# A nanobody against the C-terminal helix and adjoining loops of CutC

The nanobody covers a patch of CutC, a PF03932 family protein from Bacteroidota, where the C-terminal helix lies beside loops from the early part of the chain. The helix presents an arginine, several glutamates, a serine and a group of leucines near its end. The loops add a glutamine, an asparagine and a few small residues.

Target sequence: MSANQILTEIAVFTPESALTAAAAGANRIELCSGYAEGGLSPSAATIQYVKTKVNIPVHVMIRPRTGDFVYSETEKEIILQDIAFCKSAGVEGVVLGALSPHGGIDKEFTARAVKEAHPMEVTFHRAFDLCSDLSGALEDLITCGVKRVLTSGGKPTVILGEKEIAELVDQAADRIIILPGGGIQADTITAFIKNTGVKEIHFSAKRLIKGKAKEKKGIKLTAEGEVSDYTWYECDGEKVKAMREVLSEVELLNL

Starting nanobody (VHH) sequence: EVQLVESGGGLVQPGGSLRLSCAASGFTISQYTMHWVRQAPGKGLEWIGRINRSGPTYYAPSLKSLVTISRDNSKNTLYLQMNSLRAEDTATYYCVRVDFGPGRRDNFHWGQGTTVTVSS

Co-folded model of the target and the binder:
Amino acid sequence: MSANQILTEIAVFTPESALTAAAAGANRIELCSGYAEGGLSPSAATIQYVKTKVNIPVHVMIRPRTGDFVYSETEKEIILQDIAFCKSAGVEGVVLGALSPHGGIDKEFTARAVKEAHPMEVTFHRAFDLCSDLSGALEDLITCGVKRVLTSGGKPTVILGEKEIAELVDQAADRIIILPGGGIQADTITAFIKNTGVKEIHFSAKRLIKGKAKEKKGIKLTAEGEVSDYTWYECDGEKVKAMREVLSEVELLNL
Amino acid sequence: EVQLVESGGGLVQPGGSLRLSCAASGFTISQYTMHWVRQAPGKGLEWIGRINRSGPTYYAPSLKSLVTISRDNSKNTLYLQMNSLRAEDTATYYCVRVDFGPGRRDNFHWGQGTTVTVSS
């Protein structure tokens, strides 16, 4: 007897974390850099290394800068070149998001990006949550050929956006995968899955690493207050495993 | 081959207690997460609880004070202790092994079930 599986995508920000997440049982990797920035394009070397070392699907974040998602023609050209590189490296998907200045999907560019990415899957990231009309934006993404949308329902967390996510799942009608992300927690996820009907979840399973360098006080190289010059986040494989344990409760009920 | 054989079901009076067993063969039970699940006549599946490979147990909130999951690794056997039984606990009870694998869909191996009837 086989249960309906809930797939896990783990956001990772270093090559070591990609290896850890895969070994701990992740179904897919979202490979980024720039943890403090919310995810930026990783280096070409990181992409090639990770793709040769893990045997699960790798989806690569393609985001050339911080700030908004209304891109210049130069930035659009860079995005398309990064997509072409990812395709040549054999990755299974890319993660991107482009908006119009008016609170909607940049439909023309998104369709171009999907065409360039083919046969890689395209996930539209949480720029979607910034759209003024999520329902209309969802139809636009479907028309563009986007495979998956990463969303917290236009709210700060998936729990706060549960109703909106359930409505998006119903509207999608299996034409696009609704991928919840933003504040996924083990103690609430089973009820969330039951109430929304999502088939995949996206989370970061992180722990803080204190590096080996002795600290020198009085100088700071990063502008971000959350990240220090001596610490960073890595994937916590035990959190990945623990989530798989929790998800098995729901999978049994979906017989 | 992997086998799970539940036993210990039967007729029991309300307020009584019962211990179900799940004998595992073809694998080492302590290397896998194991679940208990039940299905009342005409109803859907209901998750009872699990024991993780490392030993912690977790239960459905409505059953937490009424059931206990344990295992005996020397006998390769999983147990479900049920107390203060009620008519609503009438069901077929299954043990289930979960296979976790990197990049693969999870697989579930089910026993044949054992039936508990709570009736005066």

All structures and binding effects described here are predicted by a model, and none is an experimental result. Nanobody residues are numbered sequentially, without an antibody numbering scheme. Each mutant makes one substitution in the best design so far, called the reference, and is compared with it.

## CDR3 between the loops and the helix

Arg105→Tyr replaces a CDR3 arginine that rests against target Gln5. The mutant is far less likely to bind, by the model, and the starting design remains the reference. It cannot be placed reliably on the target, so the tyrosine's contacts are unknown. A stiff, neutral ring may be a poor match for a space that holds a flexible, charged chain.

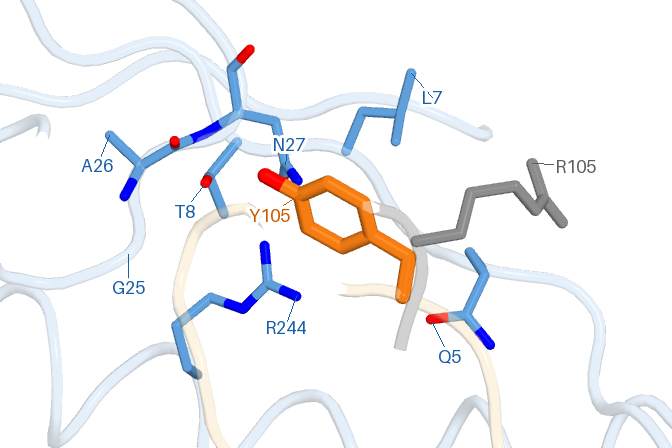
Arg105→Tyr, laid onto the reference pose, with the old side chain in gray, the new one in orange and target residues, including Gln5, Asn27 and Arg244, in blue. In every panel, a dashed line is a polar contact in that particular model; only those that persist from model to model count as bonds in the text.

Next door, Asp106→Ser changes a residue that lies against target Gln5 and makes a backbone hydrogen bond to it. The aspartate also forms a salt bridge with target Arg244, while sitting close to the like charge of Glu251. Computed binding goes up sharply, and this mutant becomes the reference. Ser106 hydrogen-bonds to Glu251, and binder Arg104 gains a backbone hydrogen bond to Arg244. A small, neutral side chain probably relieves enough repulsion to outweigh the lost salt bridge.

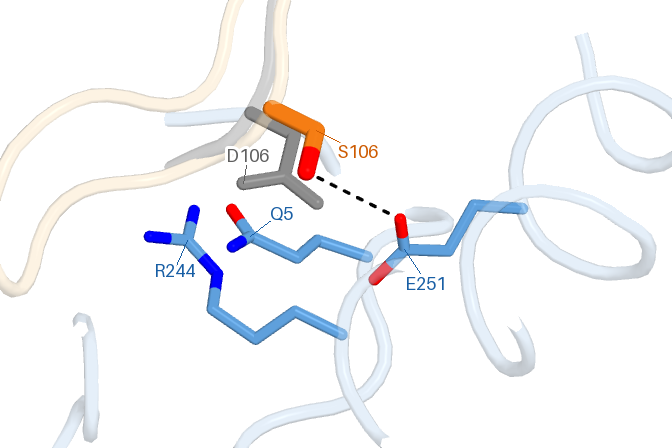
Asp106→Ser with target Gln5, Arg244 and Glu251.

Phe100→Trp enlarges a ring that lies across Arg244, Glu245 and Ser248 of the target helix. The substitution is predicted to destabilize the complex, so phenylalanine stays. Tryptophan contacts target Lys241, Arg244 and Glu245 but leaves Ser248, and the backbone hydrogen bond from binder Arg104 to Arg244 disappears. The larger ring seems to settle at a different point along the helix, disturbing the rest of CDR3.

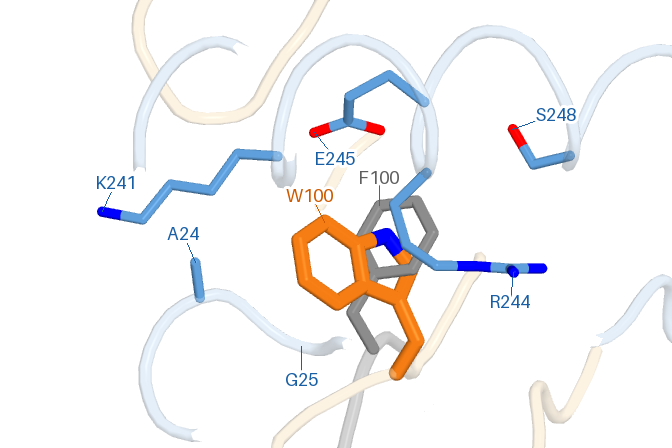
Phe100→Trp beside target Lys241, Arg244, Glu245 and Ser248.

## CDR1 and CDR2 at the helix glutamates

In CDR1, Thr33→Leu removes a side chain that hydrogen-bonds to target Glu245. By the model, this mutant is more likely to bind, and it takes over as the reference. Leucine now packs against Glu245, while binder Asn52 loses its packing there. Glutamate has a short hydrocarbon stem beneath its charge, and covering that stem may be worth more here than the threonine's hydrogen bond.

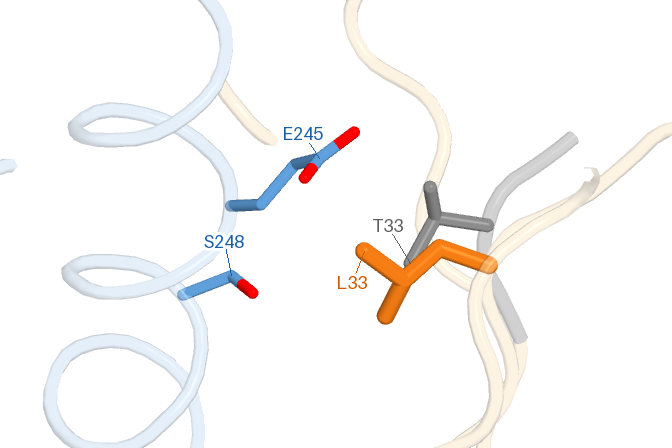
Thr33→Leu with target Glu245 and Ser248.

The CDR2 substitution Arg50→Asn shortens and neutralizes a side chain that lies along target Glu245 and Glu249 and forms salt bridges with them. Computed binding goes down steeply, and Arg50 is retained. The model finds no dependable arrangement for the complex. A likely reason is that asparagine cannot reproduce the way arginine's long chain and guanidinium group engage these carboxylates.

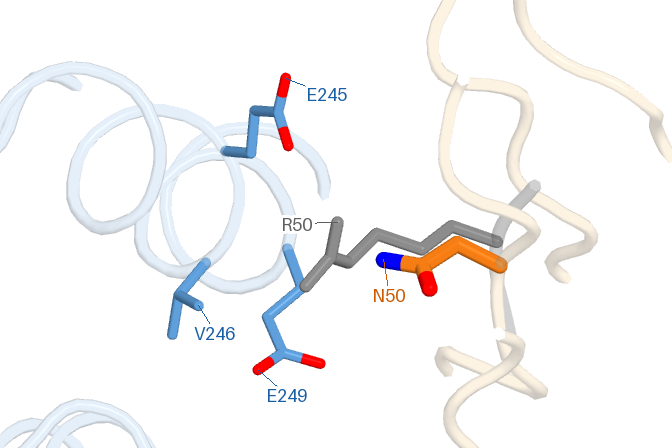
Arg50→Asn facing target Glu245, Val246 and Glu249.

Asn52→Thr alters another CDR2 residue, one that hydrogen-bonds to target Glu245 in the reference. The mutant is about as likely to bind, by the model, and the reference stands. Threonine only grazes Glu245, which suggests that the asparagine's hydrogen bond contributes little.

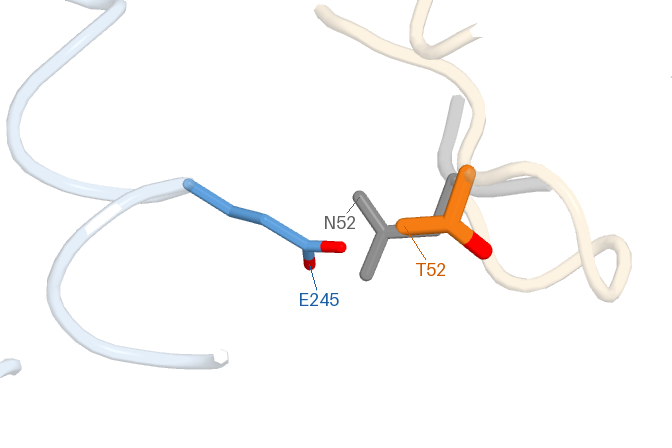
Asn52→Thr next to target Glu245.

Arg50→Lys puts a different positive group where arginine forms its salt bridges with target Glu245 and Glu249. It is predicted to destabilize the complex greatly and is set aside. No trustworthy pose emerges. Charge alone appears insufficient, perhaps because lysine is shorter and lacks the flat guanidinium group that donates hydrogen bonds in several directions.

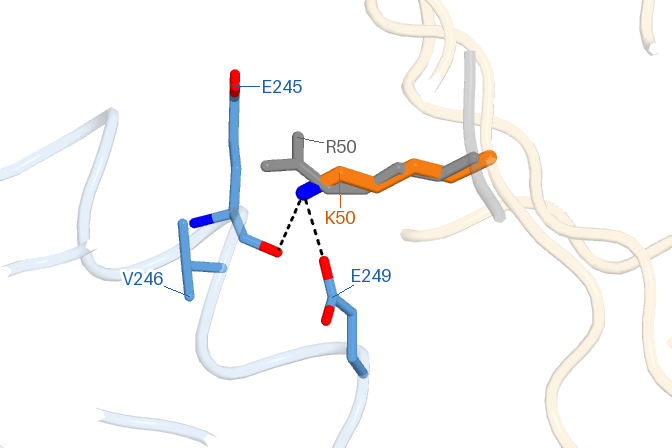
Arg50→Lys with target Glu245, Val246 and Glu249.

## The margins of CDR3 and the acidic face of the helix

Asn107→Arg places a long, positive side chain at a CDR3 position with no persistent target contact. Computed binding is essentially unchanged, so Asn107 stays. The arginine finds no lasting partner either. Elsewhere, binder Gly101 gains a backbone hydrogen bond to target Arg244, and binder Trp110 loses contact with target Leu255. These shifts may be minor or may cancel.

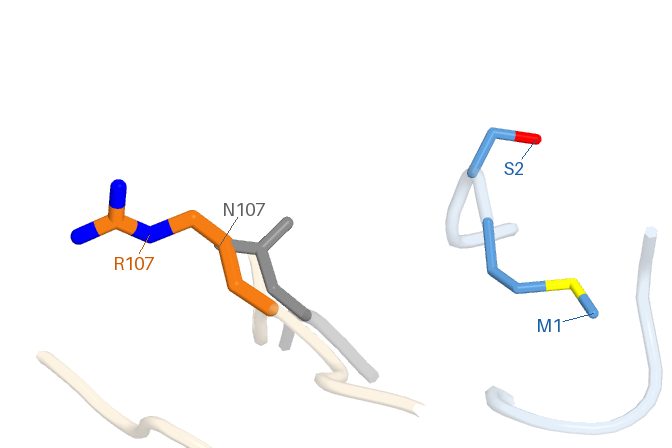
Asn107→Arg with target Met1 and Ser2.

Back in CDR2, Arg50→Ile swaps the salt-bridging partner of target Glu245 and Glu249 for a branched hydrocarbon. The model makes this mutant much less likely to bind, and the reference keeps its arginine. Isoleucine holds no steady contact with the target. Binder Arg53 forms a salt bridge with Glu245, and binder Arg104 gains a main-chain hydrogen bond with target Gln5 and contact with Leu7. Meanwhile, binder Asn52 loses its bond to Glu245, and binder Phe108 comes away from target Ser248. Together with the asparagine and lysine results, this points to a need for arginine's shape and charge in combination.

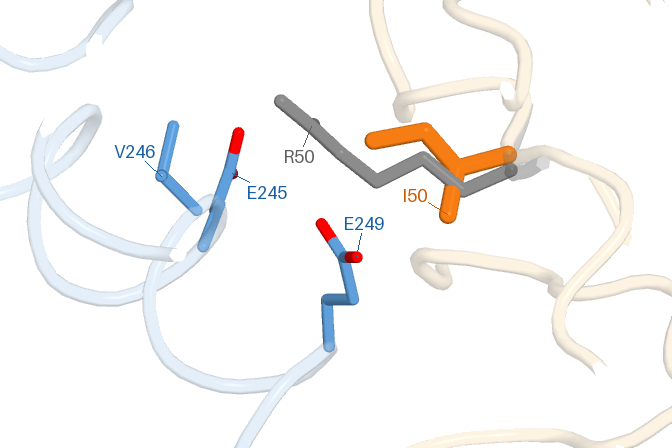
Arg50→Ile opposite target Glu245, Val246 and Glu249.

Gly101→Asp adds a carboxylate to CDR3 where glycine has no regular contact with the target. Computed binding goes down, and the substitution is dropped. The aspartate only brushes target Arg244, while binder Arg50 loses its salt bridge to target Glu245 and binder Trp110 leaves target Leu255. Extra negative charge may be unwelcome near this acidic helix, or the side chain may distort the loop.

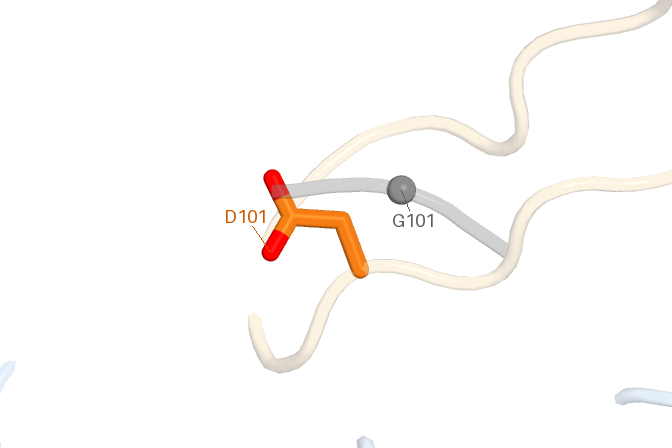
Gly101→Asp, with no target residue near enough to be drawn.

## CDR3 around target Gln5 and Asn27

Ser106→Gly strips away the side chain at the position that hydrogen-bonds to target Glu251. This is predicted to destabilize the complex strongly, so serine is kept. Glycine makes only glancing contact with target Ser2 and Gln5. Since it is also uncharged, avoiding repulsion cannot be all that serine offers. The lost polar contact, a floppier backbone or both could account for the drop.

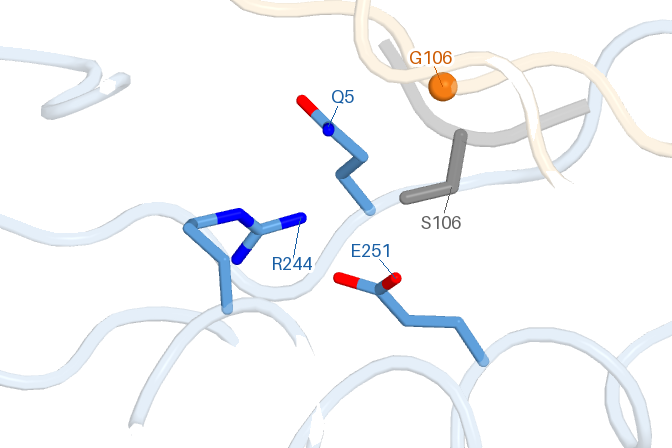
Ser106→Gly with target Gln5, Arg244 and Glu251.

Arg104→Gly trims a residue that touches target Gly25 and makes backbone hydrogen bonds to Gln5, Asn27 and Arg244. The substitution is predicted to stabilize the complex, and the mutant becomes the reference. Glycine keeps the bonds to Gln5 and Asn27, which need no side chain, and gives up the other contacts. Binder Ser106 also loses its hydrogen bond to target Glu251, and binder Trp110 its contact with target Leu255. These losses do not explain the improvement, though glycine may let the loop turn with less strain.

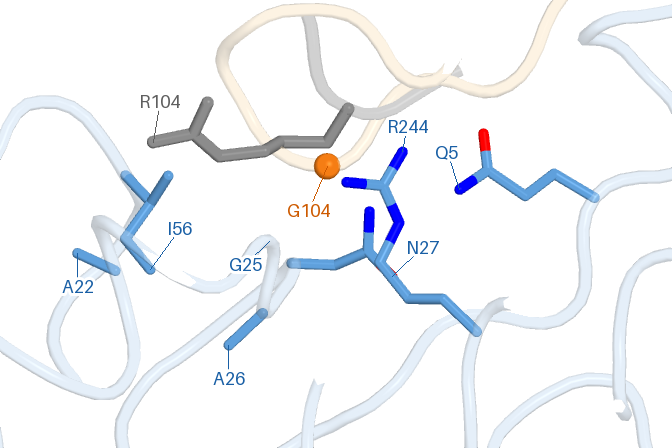
Arg104→Gly among target Gln5, Gly25, Ala26, Asn27 and Arg244.

## CDR3 and CDR1 beside target Arg244 and Glu245

Gly101→Ala adds a methyl group to a residue that still has no consistent target contact. Computed binding holds level, and the reference is unchanged. Alanine scarcely reaches target Arg244, and the hydrogen bond from binder Ser106 to target Glu251 returns. Glycine is apparently not required, so the aspartate penalty more likely reflects charge or greater bulk.

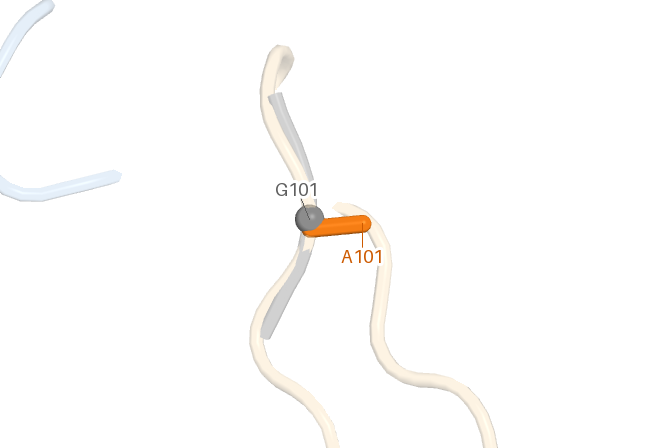
Gly101→Ala, with no target residue within drawing range.

Leu33→Val shortens the CDR1 side chain that leans on target Glu245. The mutant is neither clearly more nor less likely to bind, by the model, and leucine stays. Valine packs against the same glutamate, and binder Ser106 again regains its bond to target Glu251. Valine resembles threonine in shape but performs like leucine, suggesting that nonpolar character matters more than length here.

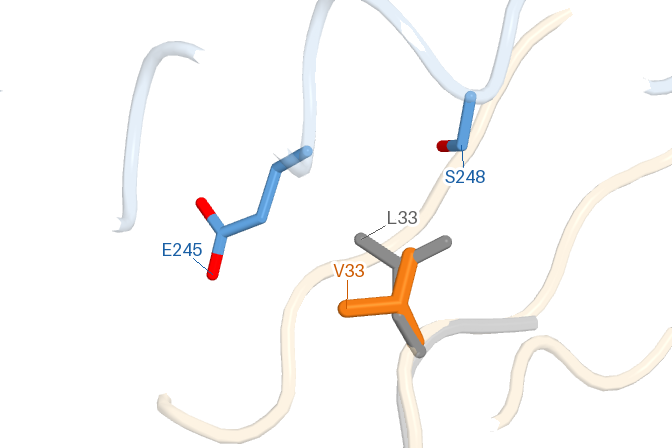
Leu33→Val with target Glu245 and Ser248.

## The interface as a whole

The best design of the series carries Thr33→Leu, Arg104→Gly and Asp106→Ser. By the model, it is far more likely to bind than the starting nanobody, and its interface is predicted with confidence.

Final sequence: EVQLVESGGGLVQPGGSLRLSCAASGFTISQYLMHWVRQAPGKGLEWIGRINRSGPTYYAPSLKSLVTISRDNSKNTLYLQMNSLRAEDTATYYCVRVDFGPGGRSNFHWGQGTTVTVSS

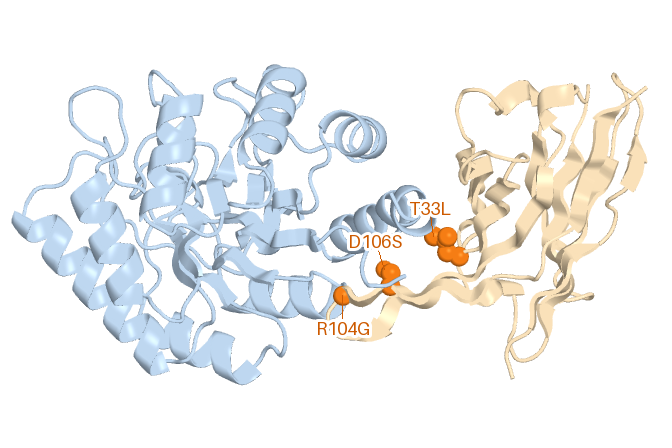
The whole final complex, with the target in pale blue, the binder in pale orange and the side chains that differ from the start as orange spheres.

On the acidic face of the target helix, the predictions favor arginine at binder position 50, lying against Glu245 and forming a salt bridge with Glu249. They also favor leucine or valine at position 33, against Glu245, and phenylalanine at position 100, across target Arg244, Glu245 and Ser248. Further along, binder His35 hydrogen-bonds to Ser248, while binder Val37, Leu45, Trp47, Phe108 and Trp110 together cover target Leu252 and Leu253. Those binder positions are not varied, so their value is inferred from the modelled structure alone.

Where CDR3 meets target Gln5 and Asn27, the predictions favor backbone hydrogen bonding, with glycine at position 104, arginine over tyrosine at 105 and serine at 106. The serine's bond to target Glu251 comes and goes among comparable designs, so a small, neutral side chain may matter more than that bond. Threonine at 52, alanine at 101 and arginine at 107 are tolerated without clear gain. The predictions argue against asparagine, lysine or isoleucine at 50, tryptophan at 100, glycine at 106, and aspartate at either 101 or 106.